The target is the ABC transporter domain of McjD, the microcin-J25 export ATP-binding/permease protein of Escherichia coli.

Target sequence: LSIRELSFSYSDDKKILNSVSLDLFTGKMYSLTGPSGSGKSTLVKIISGYYKNYFGDIYLNDISLRNISDEDLNDAIYYLTQDDYIFMDTLRFNLRLANYDASENEIFKVLKLANLSVVNNEPVSLDTHLINRGNNYSGGQKQRISLARLFLRKPAIIIIDEATSALDYINESEILSSIRTHFPDALIINISHRINLLECSDCVYVLNEGNIVASGHFRDLMVSNEYISGLASV

Starting minibinder sequence: DEEEIERLFEEGASYIRSEDLASLQEAMDRIAKLIHKVDDEAKRKYFIKLGRYVRREFLADLFREQRNQ

In silico complex, binder last:
């Protein structure tokens, strides 16, 4: 994924992103951090195909994002969120939304990976009906359904945003480790201010006021970047 | 039933523009029920379409909430 001189404004008045360039490679984990309002969320919205009225170029394996269909982009990128919609239908129905053609064997494998193979002390049934908004499932179990959808989707690019995933500190580490093990070739983009995740990243990018103001390994940025140093003093 | 599914997807687009999330969710739930009534080829088509639709709409809602922060 190559981003070249990316600029974006919600209106004509103020640029939210100001000529941002970066390269993100498969099989690597990158953390994107910075203060509120720095453009982090806008950058991932553009990468996800949500905003299309930007200046500059974005390439996925030498193909312009402007020439990738929404269908193909949706298949390649997964934004992990706690608020995935759950239909009043079977667990099978809800999981097949992520990959209609998945075999039952594959579905059971991903349920095991998402730690959802046992529900109420019983082996899970794919024909169990889910109540609207998952009333017969806990909030943590609903997150695991979202994670199972991720494993079924088999995306090339995985986006984890601290603000939207509601993953706790310990659970984030376990989930990221599982993703890296199962998808060793995936590009992981983590939006976080949490030190343990920044430290685990192959590279950290610091955004401020729509610009990348620093990049590098967390330990180098601890010395050279005030925002990163400030995170550690808390 | 295919015609009704197509109509519900069109109505969903309207509900997105008016930010009527309750009506949007009801439309998606009706689509999910109707998918069981179509043949396997149409079922696959609409199932895939619904999955993409849900993901894009929940991302849109999430991004609106971030804008309010």
């Amino acid at each position: 994924l190559s981003i070249r001189e990316l600029s974006f404004s919600y209106s004509d008045d103020k640029k939210i992103l100001n000529s941002v360039s970066l390269d993100l490679f498969t099989g690597k984990m990158y953390s994107l951090t910075g203060p509120s309002g720095s453009g982090k969320s806008t950058l991932v919205k553009i990468i996800s195909g949500y905003y299309k009225n930007y200046f500059g170029d974005i390439y996925l394996n030498d193909i312009s994002l402007r020439n990738i269909s929404d269908e193909d982009l949706n298949d390649a990128i997964y934004y992990l969120t706690q608020d995935d919609y759950i239909f009043m239908d079977t667990l099978r129905f809800n999981l097949r939304l992520a990959n209609y053609d998945a075999s039952e064997n594959e579905i059971f494998k991903v349920l095991k990976l998402a730690n959802l193979s046992v529900v109420n002390n019983e082996p899970v049934s794919l024909d169990t009906h889910l109540i609207n908004r998952g009333n017969n499932y806990s909030g943590g179990q609903k997150q695991r359904i979202s994670l199972a959808r991720l494993f079924l989707r088999k995306p090339a690019i995985i986006i984890i945003d601290e603000a939207t995933s509601a993953l706790d500190y310990i659970n984030e580490s376990e989930i990221l480790s599982s993703i890296r093990t199962h998808f060793p070739d995936a590009l992981i983009i983590n939006i976080s201010h949490r030190i343990n995740l920044l430290e685990c990243s192959d590279c950290v990018y610091v955004l401020n006021e729509g610009n990348i103001v620093a990049s590098g390994h967390f330990r180098d940025l601890m010395v050279s970047n005030e925002y990163i140093s400030g995170l550690a003093s808390v | 039933d295919e015609e009704e599914i197509e109509r519900l997807f069109e109505e969903g687009a309207s509900y997105i523009r008016s930010e009527d999330l309750a009506s949007l969710q009801e439309a998606m739930d009706r689509i999910a029920k109707l998918i069981h009534k179509v043949d396997d080829e149409a079922k696959r088509k609409y199932f895939i379409k619904l999955g993409r639709y849900v993901r894009r709409e929940f991302l849109a809602d999430l991004f609106r909430e971030q804008r309010n922060q």

All structures and binding outcomes described here are computed predictions, and none has been measured.

## Round 1: Q25E

Computed against the starting design, Q25E in helix 2 is about flat for binding. The binder's Gln25 rests against the target's Tyr85 and hydrogen bonds to its Arg133. Glutamate keeps the tyrosine contact and turns the hydrogen bond into a salt bridge, which looks favorable locally. But the binder also shifts on the surface, and its Val54 and Arg55 exchange or lose contacts, perhaps cancelling any benefit. The starting sequence remains the working design.

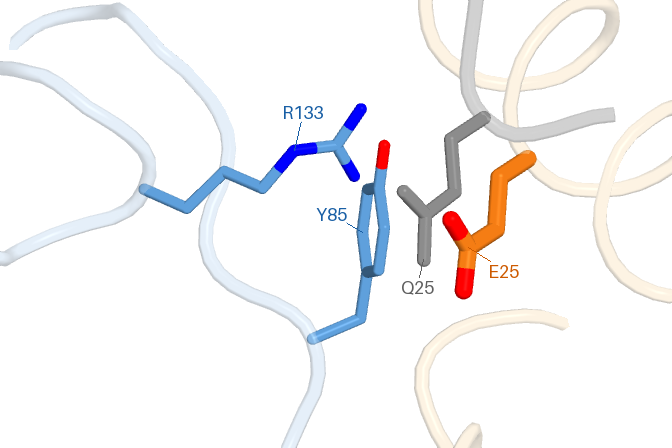
Q25E beside the target's Tyr85 and Arg133, with the old side chain in gray, the new one in orange and target residues in blue. Dashes in these pictures mark polar contacts in a single prediction; only those that persist from model to model count as bonds in the text.

## Round 2: F47E

Once F47E is made in helix 3, the binder is predicted to hold the target more loosely. Its Phe47 lies in a largely hydrophobic patch formed by the target's Phe93, Arg96, Leu97 and Tyr100. Glutamate reaches only the aromatic residues and makes no salt bridge with Arg96. The likely cost is lost packing, together with a charge placed against nonpolar surface. Phenylalanine stays.

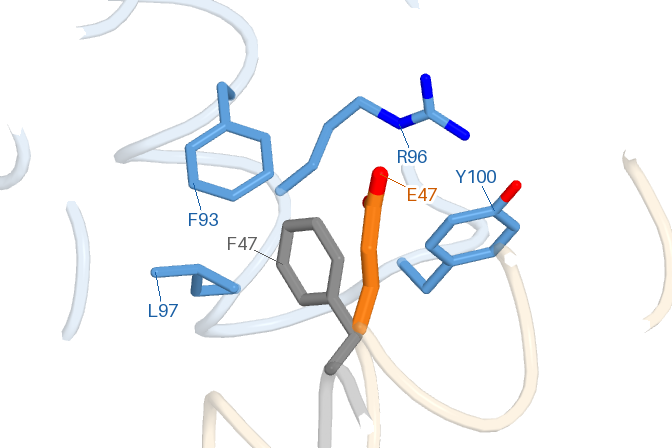
F47E with the target's Phe93, Arg96, Leu97 and Tyr100.

## Round 3: R55S

With R55S in helix 3, the modelled binder appears to bind about as tightly as before. Its Arg55 hydrogen bonds to the backbone of the target's Ile77 and leans on Tyr78, but sits near the like charge of the target's Arg153. Serine keeps the Tyr78 contact and hydrogen bonds to Arg153 instead. The pose moves, and the binder's Leu59, Ala60 and Leu62 lose contacts while others form, so relief of repulsion may be offset by poorer packing. The substitution is not kept.

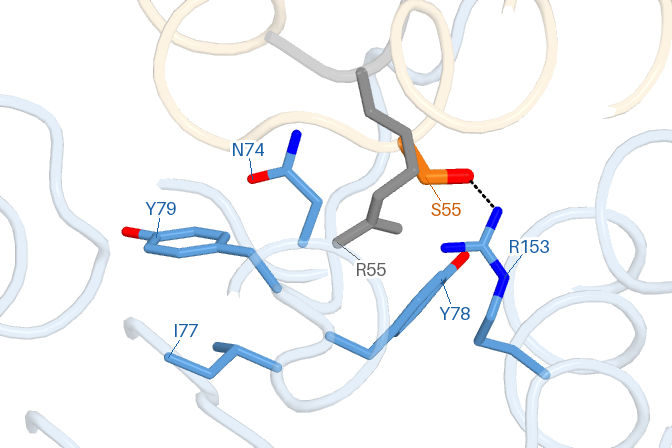
R55S with the target's Asn74, Ile77, Tyr78, Tyr79 and Arg153.

## Round 4: G51Y

Compared with the working design, G51Y in helix 3 is computed to be strongly negative for binding. The binder's Gly51 only grazes the target's Leu97. The tyrosine variant cannot be placed on the target with confidence, so its contacts cannot be interpreted. A reasonable inference is that the helix passes too close to the target here to admit a ring. Glycine is retained.

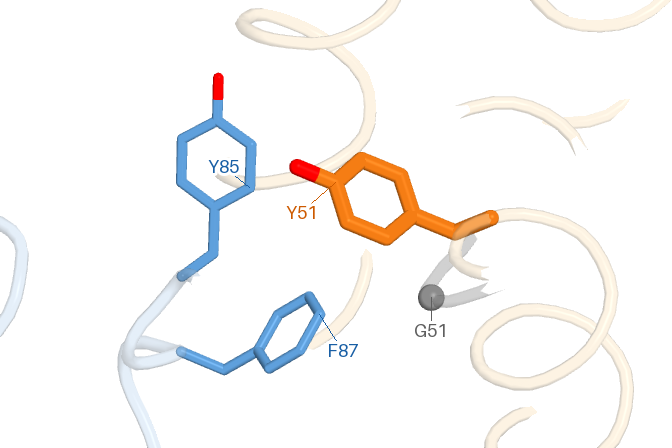
G51Y with the target's Tyr85 and Phe87, showing the old binder superimposed on the new pose.

## Round 5: G51L

Once G51L is introduced at the same site, the binder is expected to bind more loosely. The penalty is smaller than with tyrosine, but again no reliable binding geometry emerges. Both results suggest that glycine's faint contact with the target's Leu97 reflects a close approach with little spare room, even for a hydrophobic side chain. The working design keeps Gly51.

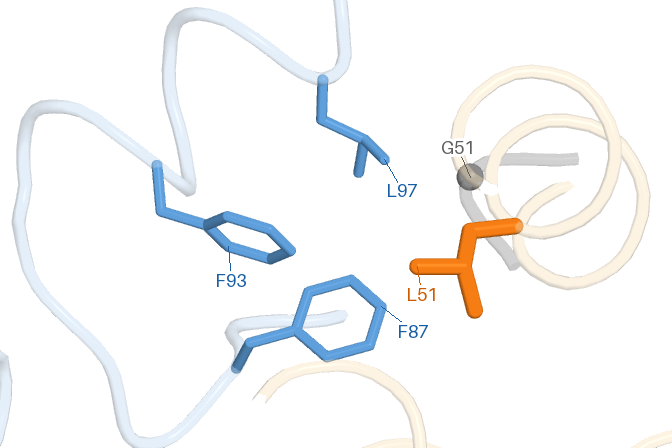
G51L with the target's Phe87, Phe93 and Leu97.

## Round 6: F47M

With F47M, the binder is predicted to grip the target more tightly. Its Met47 meets the same target residues as phenylalanine did, Phe93, Arg96, Leu97 and Tyr100, while the binder's Leu59, Ala60 and Phe63 lose some packing farther along helix 3. The contacts alone therefore do not explain the gain. A flexible, nonpolar chain may settle into this patch better than a rigid ring, without the desolvation cost of glutamate. F47M enters the working design.

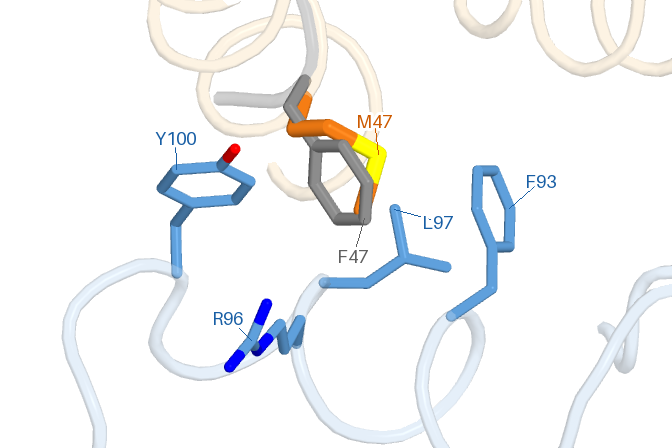
F47M with the target's Phe93, Arg96, Leu97 and Tyr100.

## Round 7: V54M

Computed against the new working design, V54M in helix 3 is essentially neutral for binding. The binder's Val54 touches the target's Phe87, and methionine extends that contact to Tyr85 and Arg149. Nearby, the binder's Arg52 gives up its salt bridge with the target's Glu71 and picks up Asn74 and Asp75. There seems to be room for a longer nonpolar chain, but no net reward for it, and valine stays.

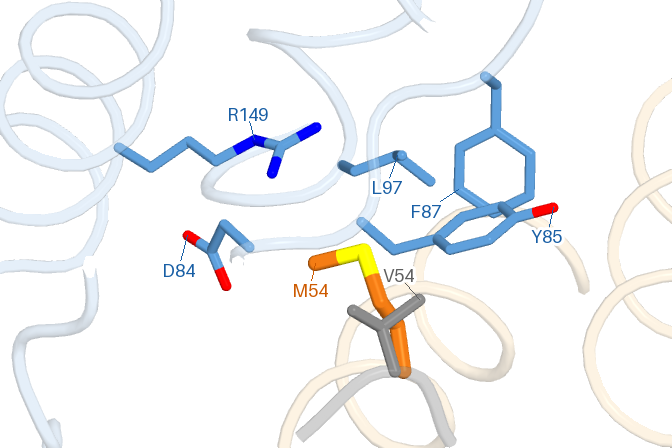
V54M with the target's Asp84, Tyr85, Phe87, Leu97 and Arg149.

## Round 8: D29M

Once D29M is placed in helix 2, predicted binding remains much as before. The binder's Asp29 hydrogen bonds to the target's Tyr85, whereas methionine merely brushes Tyr85, Phe87 and Arg133. Either that hydrogen bond is worth little, or new packing by the binder's Val54 and Phe58 makes up for it. Aspartate is retained.

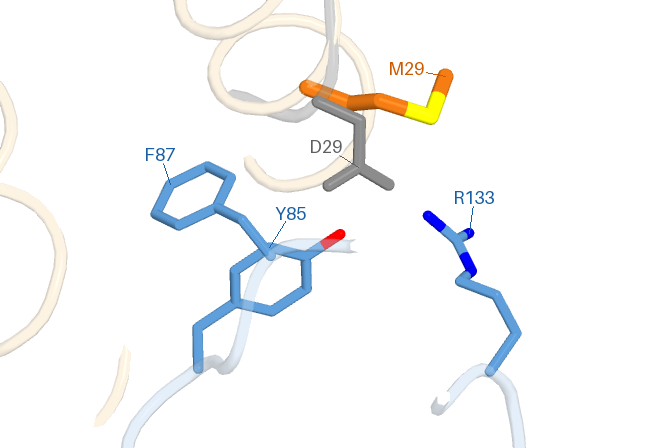
D29M with the target's Tyr85, Phe87 and Arg133.

## Round 9: F58N

With F58N in helix 3, the binder appears in the prediction to bind more tightly. Its Phe58 lies against the target's Thr81, Asp83 and Asp84, a polar, acidic stretch of loop that offers a phenyl ring little. Asparagine stays in contact with Asp84 and hydrogen bonds both to it and to the backbone of the target's Tyr85. That better polar match is a plausible source of the gain, possibly helped by a new salt bridge from the binder's Arg55 to the target's Asp75. F58N is carried forward alongside F47M.

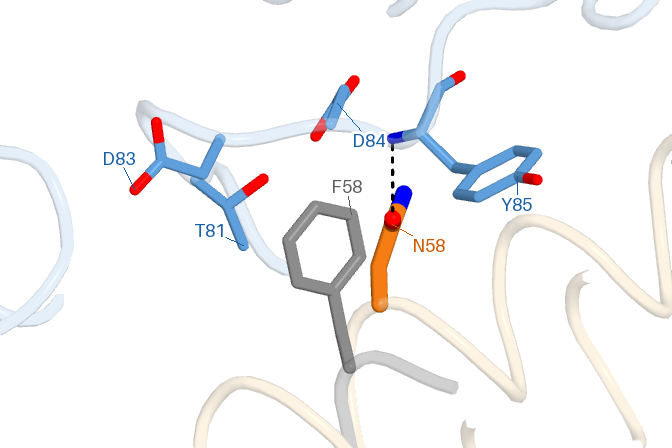
F58N with the target's Thr81, Asp83, Asp84 and Tyr85.

## Round 10: L50F

Relative to the working design, L50F in helix 3 is computed to be negative for binding. The binder's Leu50 sits against the target's Phe87 and Leu97, and phenylalanine keeps both while adding Phe93. Elsewhere, however, hydrogen bonds from the binder's Glu19 and Gln25 to the target's Tyr50 and Tyr85, respectively, disappear. The larger ring may fit only by disturbing the rest of the interface, so leucine stays.

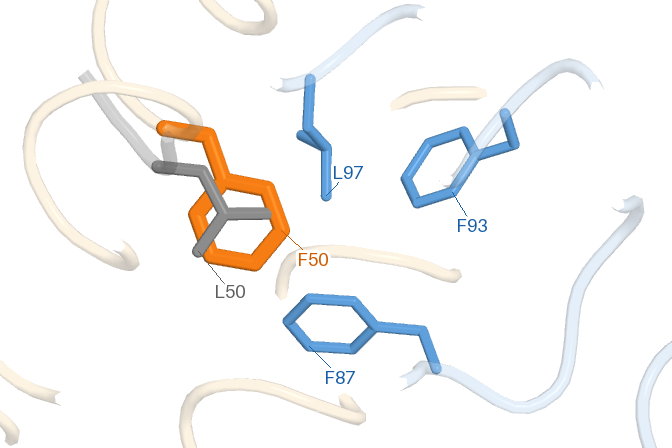
L50F with the target's Phe87, Phe93 and Leu97.

## Round 11: L50W

Once L50W is made, the binder is predicted to bind far more loosely. Where leucine fits against the target's Phe87 and Leu97, tryptophan yields no trustworthy arrangement of the complex. The decline from leucine through phenylalanine to tryptophan points to a size limit, much as at the binder's neighboring Gly51. The working design is unchanged.

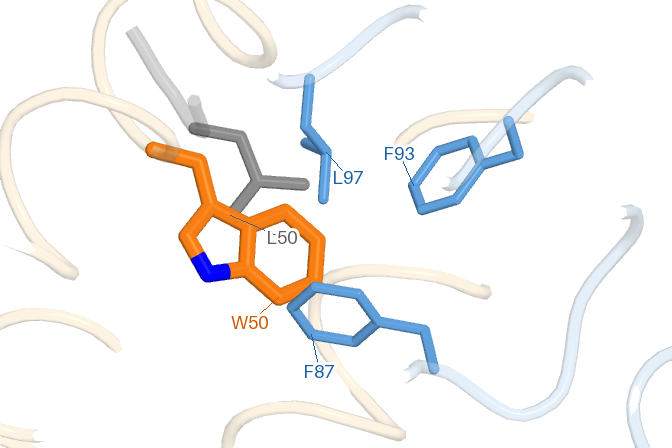
L50W with the target's Phe87, Phe93 and Leu97.

## Round 12: N58H

With N58H, the modelled binder appears to hold the target less tightly. Histidine abandons the hydrogen bonds that the binder's Asn58 makes to the target's Asp84 and Tyr85, bonding instead to the backbone of Tyr79 and touching Thr81. The binder's Asp61 also comes near the like charge of the target's Asp83. Since both histidine and phenylalanine fare worse than asparagine, this loop seems to prefer a compact amide to a ring, even a polar one. Asparagine stays.

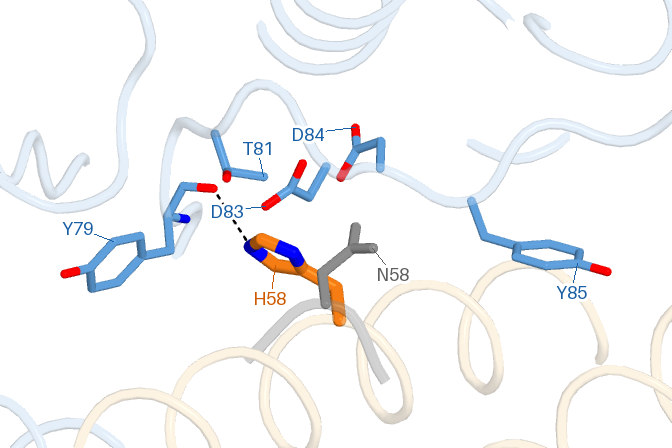
N58H with the target's Tyr79, Thr81, Asp83, Asp84 and Tyr85.

## Round 13: Q25E

Computed against a working design that now carries F47M and F58N, Q25E is positive for binding. The binder's Glu25 still rests on the target's Tyr85, but it lacks the backbone hydrogen bond that glutamine made there, and this time forms no salt bridge with Arg133. The binder's Asn58, Leu59 and Ala60 gain packing against the target's Thr81, Ser48 and Tyr50, respectively, while other contacts go, including the bond from Asn58 to the Tyr85 backbone.

These exchanges give no clear reason for the gain. The contrast with round 1 does show that a substitution's predicted effect can depend on the rest of the sequence. Q25E joins the working design.

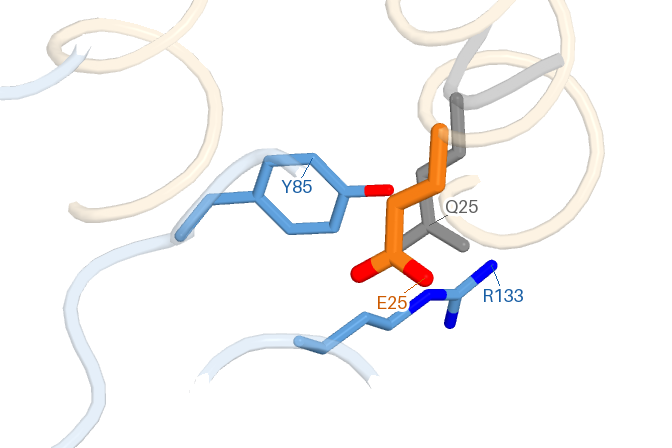
Q25E with the target's Tyr85 and Arg133.

## Round 14: E25I

Once E25I is introduced, the binder is expected to bind more weakly. Isoleucine lies against the target's Tyr85 just as glutamate does, so the local contacts leave the loss unexplained. Farther away, the binder's Leu59 and Gln66 leave the target's Ser48 and Ser41 as other contacts form. A polar side chain may simply be more at home in the vicinity of the target's Arg133. Glutamate is kept.

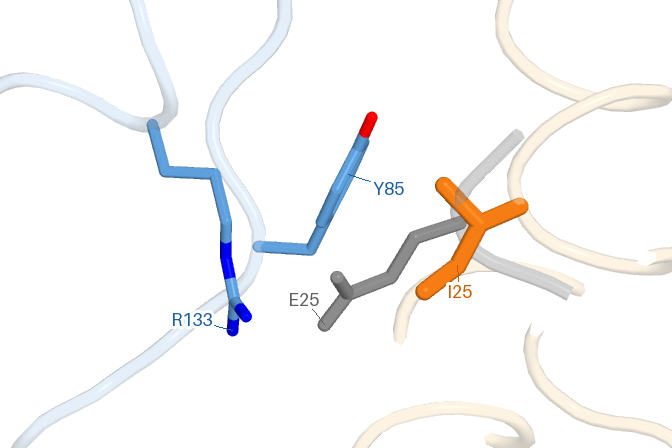
E25I with the target's Tyr85 and Arg133.

## Round 15: V54Q

With V54Q, the binder is predicted to bind less tightly. Glutamine touches the target's Phe87 as valine does, but brings an amide to an aromatic surface, and the binder's Arg52 loses contacts with the target's Glu71 and Asn74. Because the similarly sized methionine is tolerated in round 7, albeit in an earlier background, polarity is a likelier culprit than length. Valine remains.

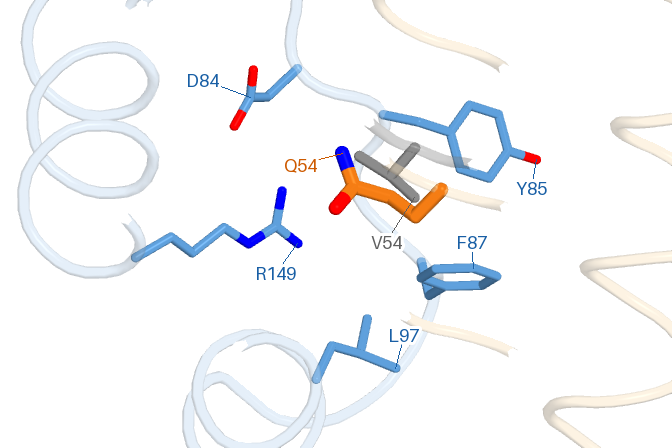
V54Q with the target's Asp84, Tyr85, Phe87, Leu97 and Arg149.

## Round 16: F63V

Against the working design, F63V near the end of helix 3 is computed to be roughly flat for binding. The binder's Phe63 lies against the target's Lys45, and valine preserves that contact while also reaching Tyr50. A smaller hydrophobic side chain apparently serves about as well as the ring. The substitution is not carried forward.

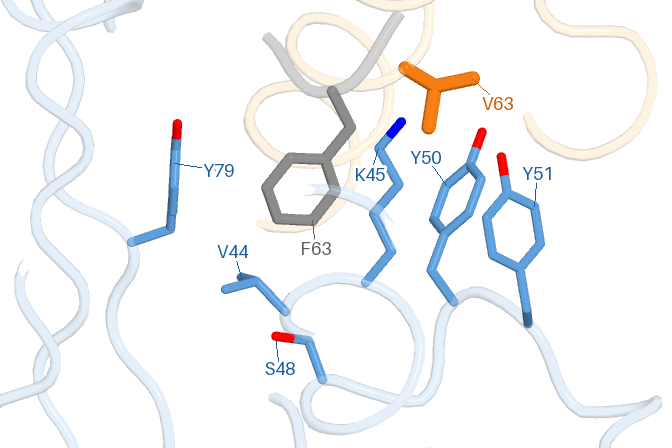
F63V with the target's Val44, Lys45, Ser48, Tyr50, Tyr51 and Tyr79.

## The resulting design

The best design of the series carries Q25E, F47M and F58N: DEEEIERLFEEGASYIRSEDLASLEEAMDRIAKLIHKVDDEAKRKYMIKLGRYVRRENLADLFREQRNQ

It is predicted to bind far better than the starting design, although confidence in the modelled interface is only moderate.

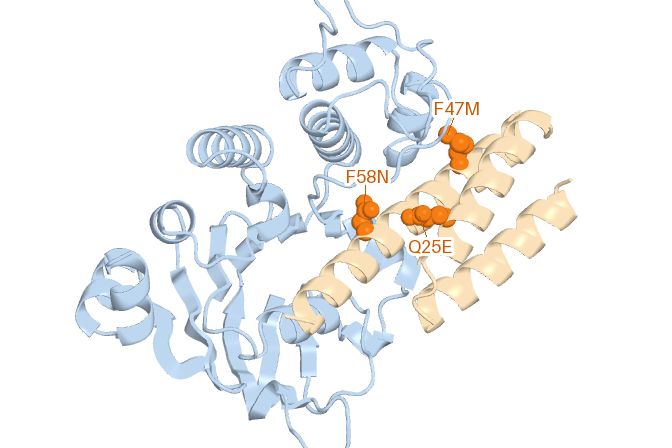
The whole final complex, with the target in pale blue, the binder in pale orange and the side chains changed by Q25E, F47M and F58N as orange spheres.

## What this target wants from a binder

The predictions favor a pair of helices covering the target's Tyr85, Phe87, Phe93, Leu97 and Tyr100 with nonpolar side chains of the proper size. On the binder's helix 3, that means methionine at 47, leucine at 50, glycine at 51 and valine or methionine at 54. The binder's Met28 and Ala32 cover the same surface from helix 2, though neither is varied here.

Around this core, the predictions favor polar residues on the binder: asparagine at 58, hydrogen bonding to the target's Asp84, and, once Met47 and Asn58 are present, glutamate at 25 against the target's Tyr85. Binder positions 29, 55 and 63 look more forgiving, each on the evidence of a single substitution.

The changes predicted to harm binding are an acidic residue at 47, aromatic rings at 50, bulk at 51, a polar amide at 54, a ring in place of asparagine at 58 and isoleucine at 25. Touching more of the target brings no predicted benefit at 50 or 54, and matching each site's size and polarity appears to be the better guide.